User: The target is a ChsH2 C-terminal OB-fold domain-containing protein from Pseudomonadota: MTLPLLKPALYRAEGTPGEPGRPALLGGACRCGHTFFPWQTYGCERCGGHGDALTPLALGGRGTVESSAVVHLHPAADRLTPFTIAAIRLDDGPVVRTLVTRQDGDAPLTPGDRVVAVLVQAGDASDLRFTRAD

The starting antibody Fv, numbered sequentially along each chain, is: VH: QVQLVQSGAEVKKPGASVKVSCKASGYTFYDYSIHWVRQAPGQGLEWMGYILALFDMIKYNEKFKGKATMTSDTSASTAYMELSSLRSDDTAVYYCARLNPRKGVLDYWGQGTTVTVSS VL: DIVMTQSPSTLSASVGDRVTITCKASQSISYYLAWYQQKPGKAPKLLISDSNKLHSGVPSRFSGSGSGTEFTLTISSLQPDDFATYFCQQYEEYPFTFGQGTKLEIK

Here is the predicted structure of the unmutated complex.
């Protein structure tokens, strides 16, 4: 049984040729060579190209951590577990900022760590996370 | 290996229709646009439009609206172009080509399909 | 629509010659110009993109230059395999448009 995607405009379960076993992120490319996430037609942040300059591009779910931060929500009465947000440079180019998950006992993510996309249960839906590769 | 293999040559009479196929392999068909380009005998190249299954995008060159209809079958990794109400000046070789999204160029081409329209 | 005009329409040359083909756009296309080679009965083959970027597997005797409205394809020393028809194509905007072609013939 497969749960529906929480954000079907941003990612999909089917991979790309370079990452066939991982979810893909739905981004775009500019003919100038810049890639971006998510897909949008407003403009390329590198060259300013818009409209016909932009083409949708499925991005593979593999990347490298550029930075991370543990977010502590409340100091006193908070029952929420801390969570980690990371800036991840996808192998296909864009930097994405997203939630990261890790196994109990794993070391914290540091810059340079390799990560891969997975789908996790989020209520009645699947949502995208990155996790340490290997 | 990216490869585009087109259907065979067609001979048609004026007023008929023809449907040319372009079967893709070696990449995820859903994710890349297929462009159609025609070349009349002894002439240059004319861009006809593209179809992209990702986000259900189709664009026609205005010159060919009403003449050409582009469709695709993602499960068969195949793009189609149908030409209606054929006239003798529709006689041409019709190519399909894949766009490289990172460069914006047509880097892989099918072998071409010759359509001849004669009485 | 952006009109692409090539010159010359036909060029006769010998093996070893240096040849230049010119392509002019009716409005600026920045550097979004490709060059193709086509032999009889074959599909076009991409040679150059972005005005001057050699496509993978293309011999280094091919080079491109230009930006804006005027562009040049140069073959520095013709080989027998280079006798073909050459097209420029703009991809600044849709519809993509091609030059009328330059036929390079053996002298």

Reply: All structures and binding effects here come from computation rather than experiment.

User: The first trial is heavy p.Leu99Thr + light p.Tyr94Phe. Heavy Leu99 grazes target Thr55; light Tyr94 rests on target Asp52 and hydrogen-bonds to it through the backbone. Would this make the binder better?

Reply: Probably not; it looks far worse. No reliable pose emerges, so neither mutation can be singled out.

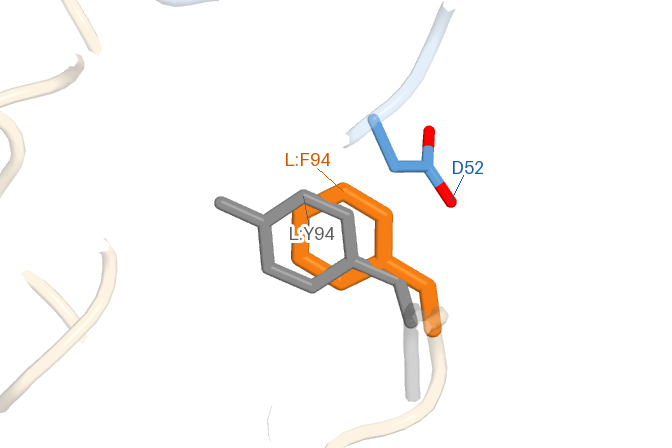
Light p.Tyr94Phe is overlaid on the earlier pose near target Asp52, with the old side chain gray, the new orange and the target blue. Each close-up shows one of several predicted models, with close polar atoms joined by dashes; some don't hold up in repeat predictions, and the text doesn't count them.

User: Heavy Pro101 touches target Thr55 and Leu57; light Glu92 makes a salt bridge and backbone hydrogen bond with target Arg31. Is heavy p.Pro101Leu + light p.Glu92Trp worse at binding than the current lead?

Reply: Yes, it is predicted to be much worse, with no dependable pose. Losing proline's rigidity or the charge pair could be responsible.

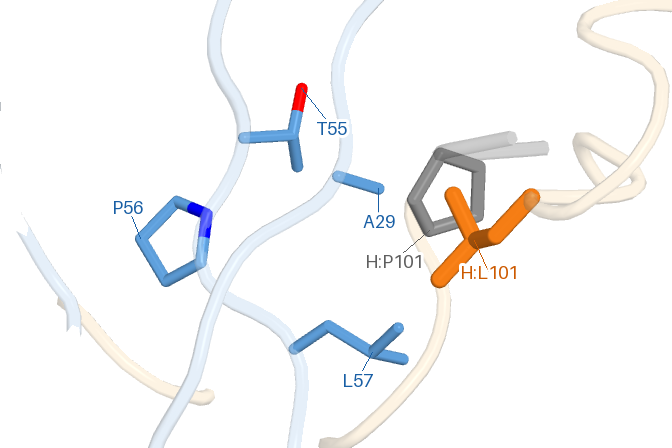
Heavy p.Pro101Leu is shown with target Thr55, Pro56 and Leu57.

User: Heavy Phe55 lies against target Trp39 and Pro56; light Ser51 has no steady contact. What would you anticipate from heavy p.Phe55Ile + light p.Ser51Ala?

Reply: A large predicted decline, so the starting design stays. The pose is uncertain, but those target rings may prefer an aromatic partner.

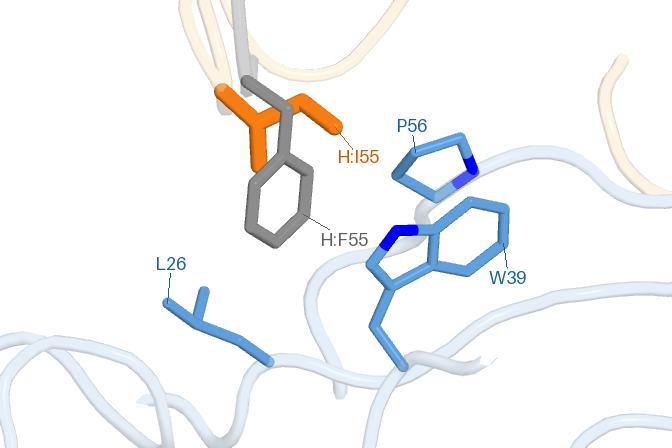
Heavy p.Phe55Ile is shown with target Leu26, Trp39 and Pro56.

User: Heavy Thr28 touches target Pro17, and heavy Leu99 grazes target Thr55. Would swapping the current lead for heavy p.Thr28Ile + p.Leu99Arg improve our hit?

Reply: Yes, a predicted improvement, and both carry forward. Ile28 covers target Thr16 and Pro17, Arg99 brushes target Arg31, Asp52, Ala53 and Thr55, and heavy Pro101 leaves Thr55. Broader nonpolar packing or positive charge near Asp52 may help.

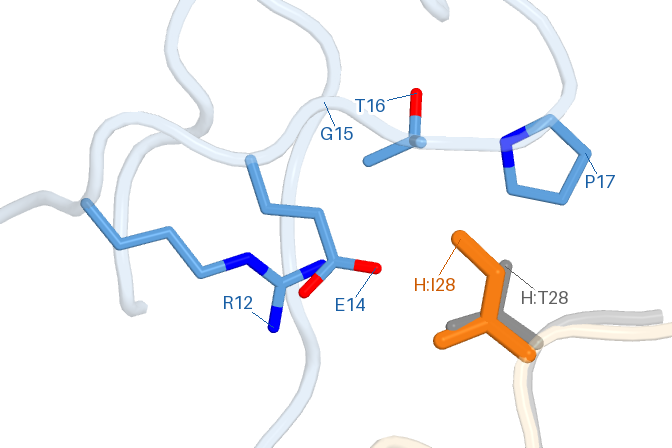
Heavy p.Thr28Ile is shown with target Thr16 and Pro17.

User: Heavy Leu52 touches target Pro56; heavy Phe55 now meets target Leu26, Trp39 and Pro56. Would heavy p.Leu52Glu + p.Phe55Met make the binder better?

Reply: Probably not; it looks worse, despite added contacts from heavy Tyr30 and Arg99. Both new residues reach target Pro56, and Met55 keeps Trp39 but loses Leu26. A charge and a slimmer side chain may suit this nonpolar patch poorly.

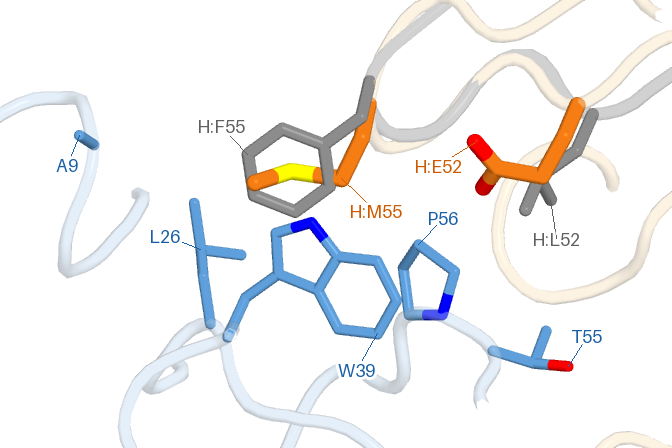
Heavy p.Leu52Glu + p.Phe55Met is shown with target Leu26, Trp39 and Pro56.

User: Heavy Ile28 covers target Thr16 and Pro17, while heavy Arg99 skims the area around target Asp52. Is heavy p.Ile28Tyr + p.Arg99Thr worse than the current lead?

Reply: Yes, far worse in the prediction, and it cannot be placed reliably. Heavy Thr99 again accompanies a decline, but tyrosine's bulk could also matter.

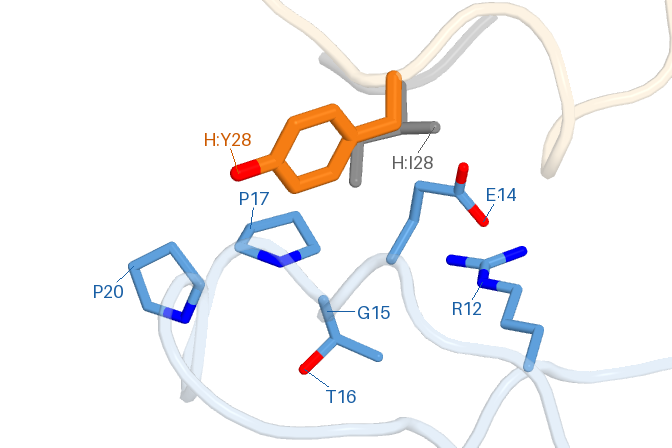
Heavy p.Ile28Tyr is shown with target Thr16 and Pro17.

User: Heavy Asp31 forms a salt bridge with target Arg12; light Tyr94 holds target Asp52. What would you expect from heavy p.Asp31Trp + light p.Tyr94Asn?

Reply: A steep computed decline, without a trustworthy pose. Removing either the charge pair or the aromatic packing might explain it.

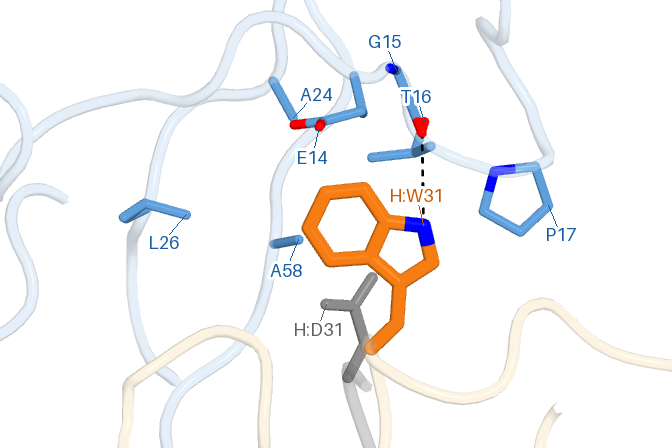
Heavy p.Asp31Trp is shown with target Glu14, Thr16 and Pro17.

User: Heavy Tyr30 and Gly104 scarcely reach target Arg12 and Arg31, respectively. Would switching to heavy p.Tyr30Lys + p.Gly104Arg improve our hit?

Reply: Yes, predicted binding improves, making this the current lead. Lys30 forms a salt bridge with target Glu14 while lying against the like-charged Arg12. Arg104 rests on target Arg31 and hydrogen-bonds to its backbone. These gains may outweigh the backbone bonds lost by heavy Arg102 and light Tyr94, though other contacts shift too.

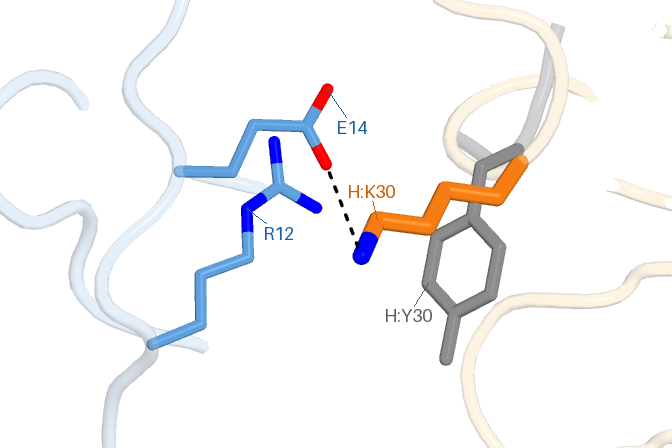
Heavy p.Tyr30Lys is shown with target Arg12 and Glu14.

User: Light Tyr32 touches target Arg31 and now hydrogen-bonds to its backbone. Would light p.Tyr32Leu make the binder better?

Reply: Probably, yes, and it is kept. Leu32 retains the packing without the hydrogen bond, light Glu92 gains packing on target Arg31, and heavy Arg99 loses a hydrogen bond to target Thr55. Fit around Arg31 may matter more than tyrosine's bond.

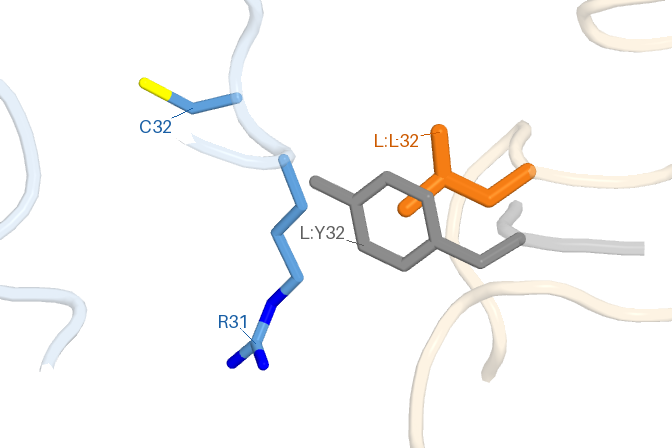
Light p.Tyr32Leu is shown with target Arg31 and Cys32.

User: Heavy Tyr32 and Ser33 make no lasting target contact. Is heavy p.Tyr32His + p.Ser33Ala worse than the current lead?

Reply: No, it is predicted to be better, and both carry forward. Neither gains a steady contact. Heavy Arg104 moves its hydrogen bond from target Arg31's backbone to Asp52's and nears Arg31's charge, while heavy Arg102 loses packing on target Asp92. These contacts don't clearly explain the gain.

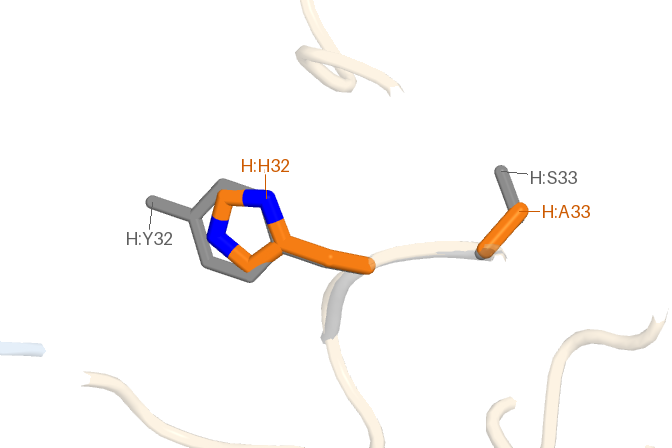
Heavy p.Tyr32His + p.Ser33Ala is shown with no target residue close enough to draw.

User: Heavy Leu54 touches target Pro56, and heavy Pro101 touches target Leu57. What would you anticipate from heavy p.Leu54Val + p.Pro101Asp?

Reply: A large predicted decline, with the pose unresolved. Valine may be too short, or aspartate unwelcome beside a leucine.

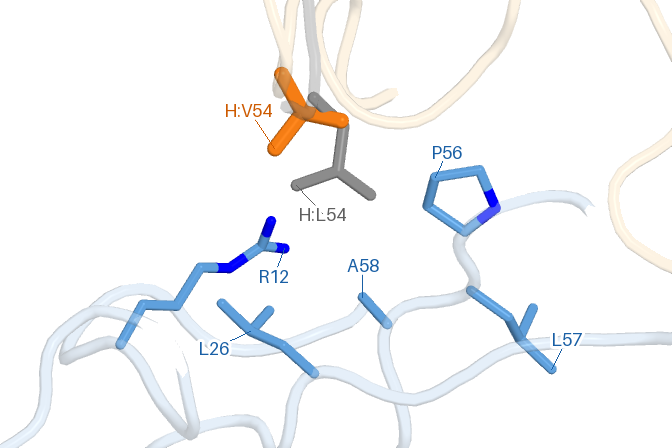
Heavy p.Leu54Val is overlaid on the earlier pose near target Pro56 and Leu57.

User: Heavy Pro101 and Arg102 both touch target Leu57; Arg102 also pairs with target Asp92's charge and hydrogen-bonds to its backbone. Would switching to heavy p.Pro101Arg + p.Arg102Gln improve our hit?

Reply: No, a major predicted setback. Both still touch Leu57, and Arg101 takes over the salt bridge and bonds to target Ala58's backbone. Contacts alone hardly explain the drop; loop shape or the lost bond to Asp92's backbone may matter.

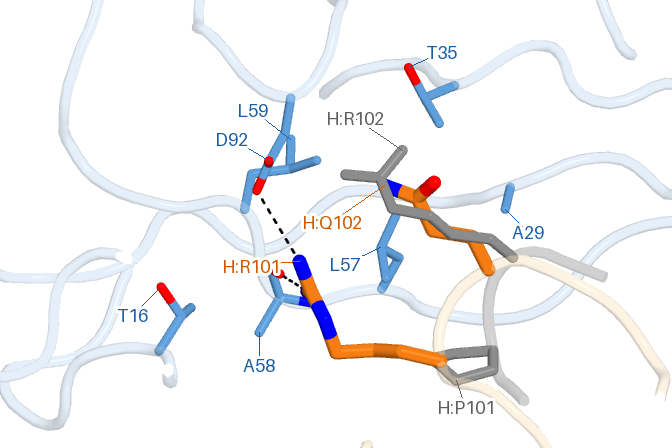
Heavy p.Pro101Arg + p.Arg102Gln is shown with target Leu57, Ala58 and Asp92.

User: Heavy Leu52 touches target Pro56; heavy Arg104 engages target Arg31 and Asp52. Would heavy p.Leu52Ile + p.Arg104Gly make the binder better?

Reply: Probably not; it looks far worse and lacks a reliable pose. Losing arginine's contacts is a plausible cause, but this trial cannot separate the mutations.

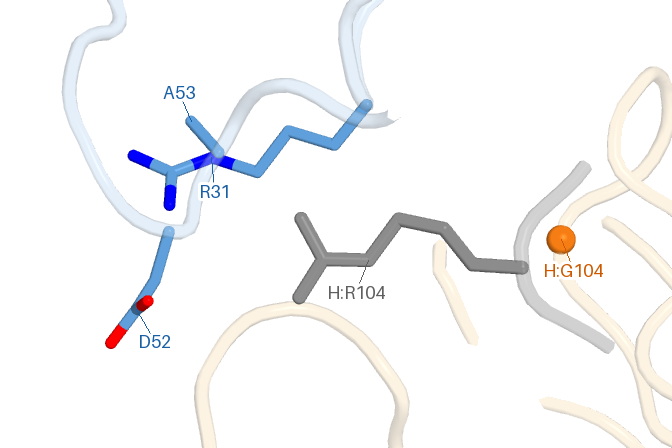
Heavy p.Arg104Gly is overlaid on the earlier pose near target Arg31, Asp52 and Ala53.

User: Is heavy p.Arg104Gly alone, at that same contact with target Arg31 and Asp52, worse than the current lead?

Reply: Yes, it is computed to be far worse, again with no settled pose. The current lead seems to depend on arginine's reach, although earlier designs dock with glycine there.

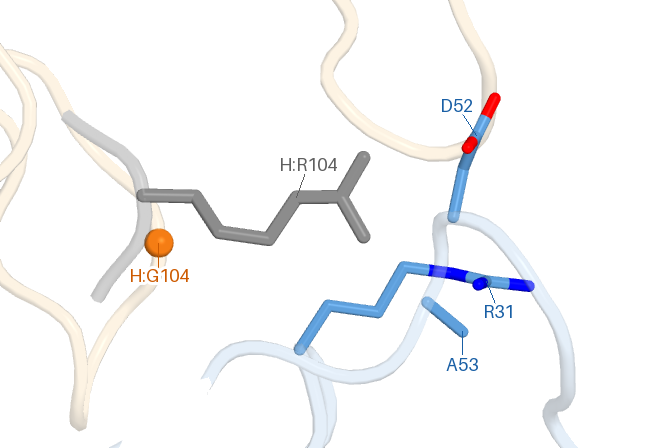
Heavy p.Arg104Gly is shown with target Arg31, Asp52 and Ala53.

User: Heavy Lys30 meets target Arg12 and Glu14; heavy Arg104 meets target Arg31 and Asp52. What would you expect from heavy p.Lys30Ile + p.Arg104Thr?

Reply: A sharp predicted decline. Ile30 only grazes Arg12 and Glu14, and Thr104 has no steady contact. Shorter, uncharged side chains probably cannot replace the lost bonds.

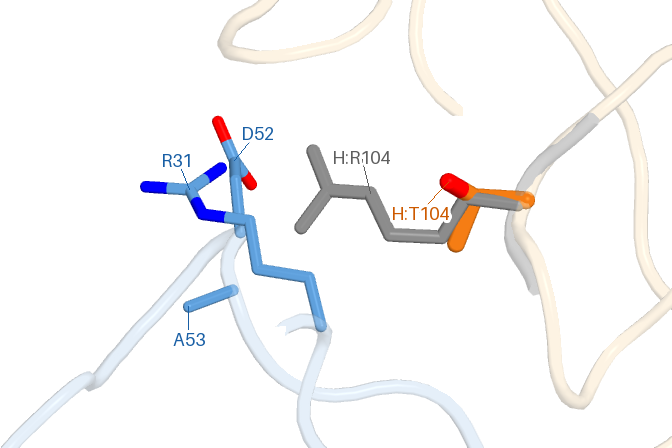
Heavy p.Arg104Thr is shown with target Arg31, Asp52 and Ala53.

User: Which design is best overall?

Reply: The one carrying heavy p.Thr28Ile + p.Tyr30Lys + p.Tyr32His + p.Ser33Ala + p.Leu99Arg + p.Gly104Arg + light p.Tyr32Leu. Its interface is confidently modelled, and it is predicted to bind far better than the start: VH: QVQLVQSGAEVKKPGASVKVSCKASGYIFKDHAIHWVRQAPGQGLEWMGYILALFDMIKYNEKFKGKATMTSDTSASTAYMELSSLRSDDTAVYYCARRNPRKRVLDYWGQGTTVTVSS VL: DIVMTQSPSTLSASVGDRVTITCKASQSISYLLAWYQQKPGKAPKLLISDSNKLHSGVPSRFSGSGSGTEFTLTISSLQPDDFATYFCQQYEEYPFTFGQGTKLEIK

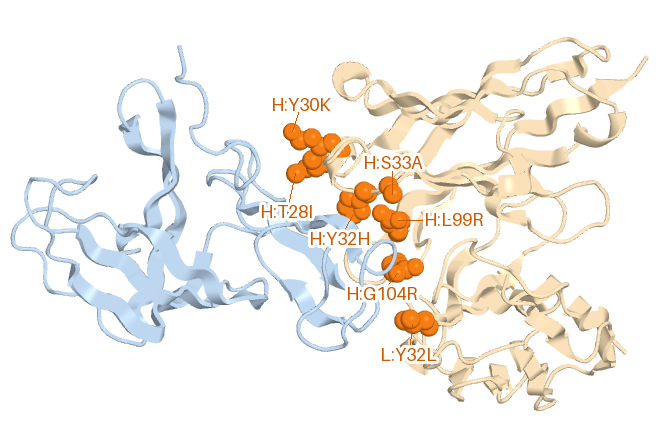
The final complex shows the target pale blue, the binder pale orange and the changed side chains as orange spheres.

User: What does this target want from a binder?

Reply: The predictions favor nonpolar heavy Leu52, Leu54, Phe55 and Met57 around target Pro56, with the aromatic ring also reaching target Leu26 and Trp39. Heavy Ile28 on target Pro17 and heavy Pro101 on target Leu57 extend that packing.

Around it, they favor charge pairs: heavy Lys30, Asp31, Lys59 and Arg102 with target Glu14, Arg12, Asp52 and Asp92, respectively. Target Arg31 suits nonpolar light Leu32, acidic light Glu92 and long heavy Arg104, while heavy Arg99 hydrogen-bonds to target Thr55 and aromatic light Tyr94 covers target Asp52.

They disfavor shortening heavy Arg104 most clearly. Paired mutations also caution against adding charge to the nonpolar patch, removing salt bridges or replacing heavy Phe55, heavy Pro101 or light Tyr94.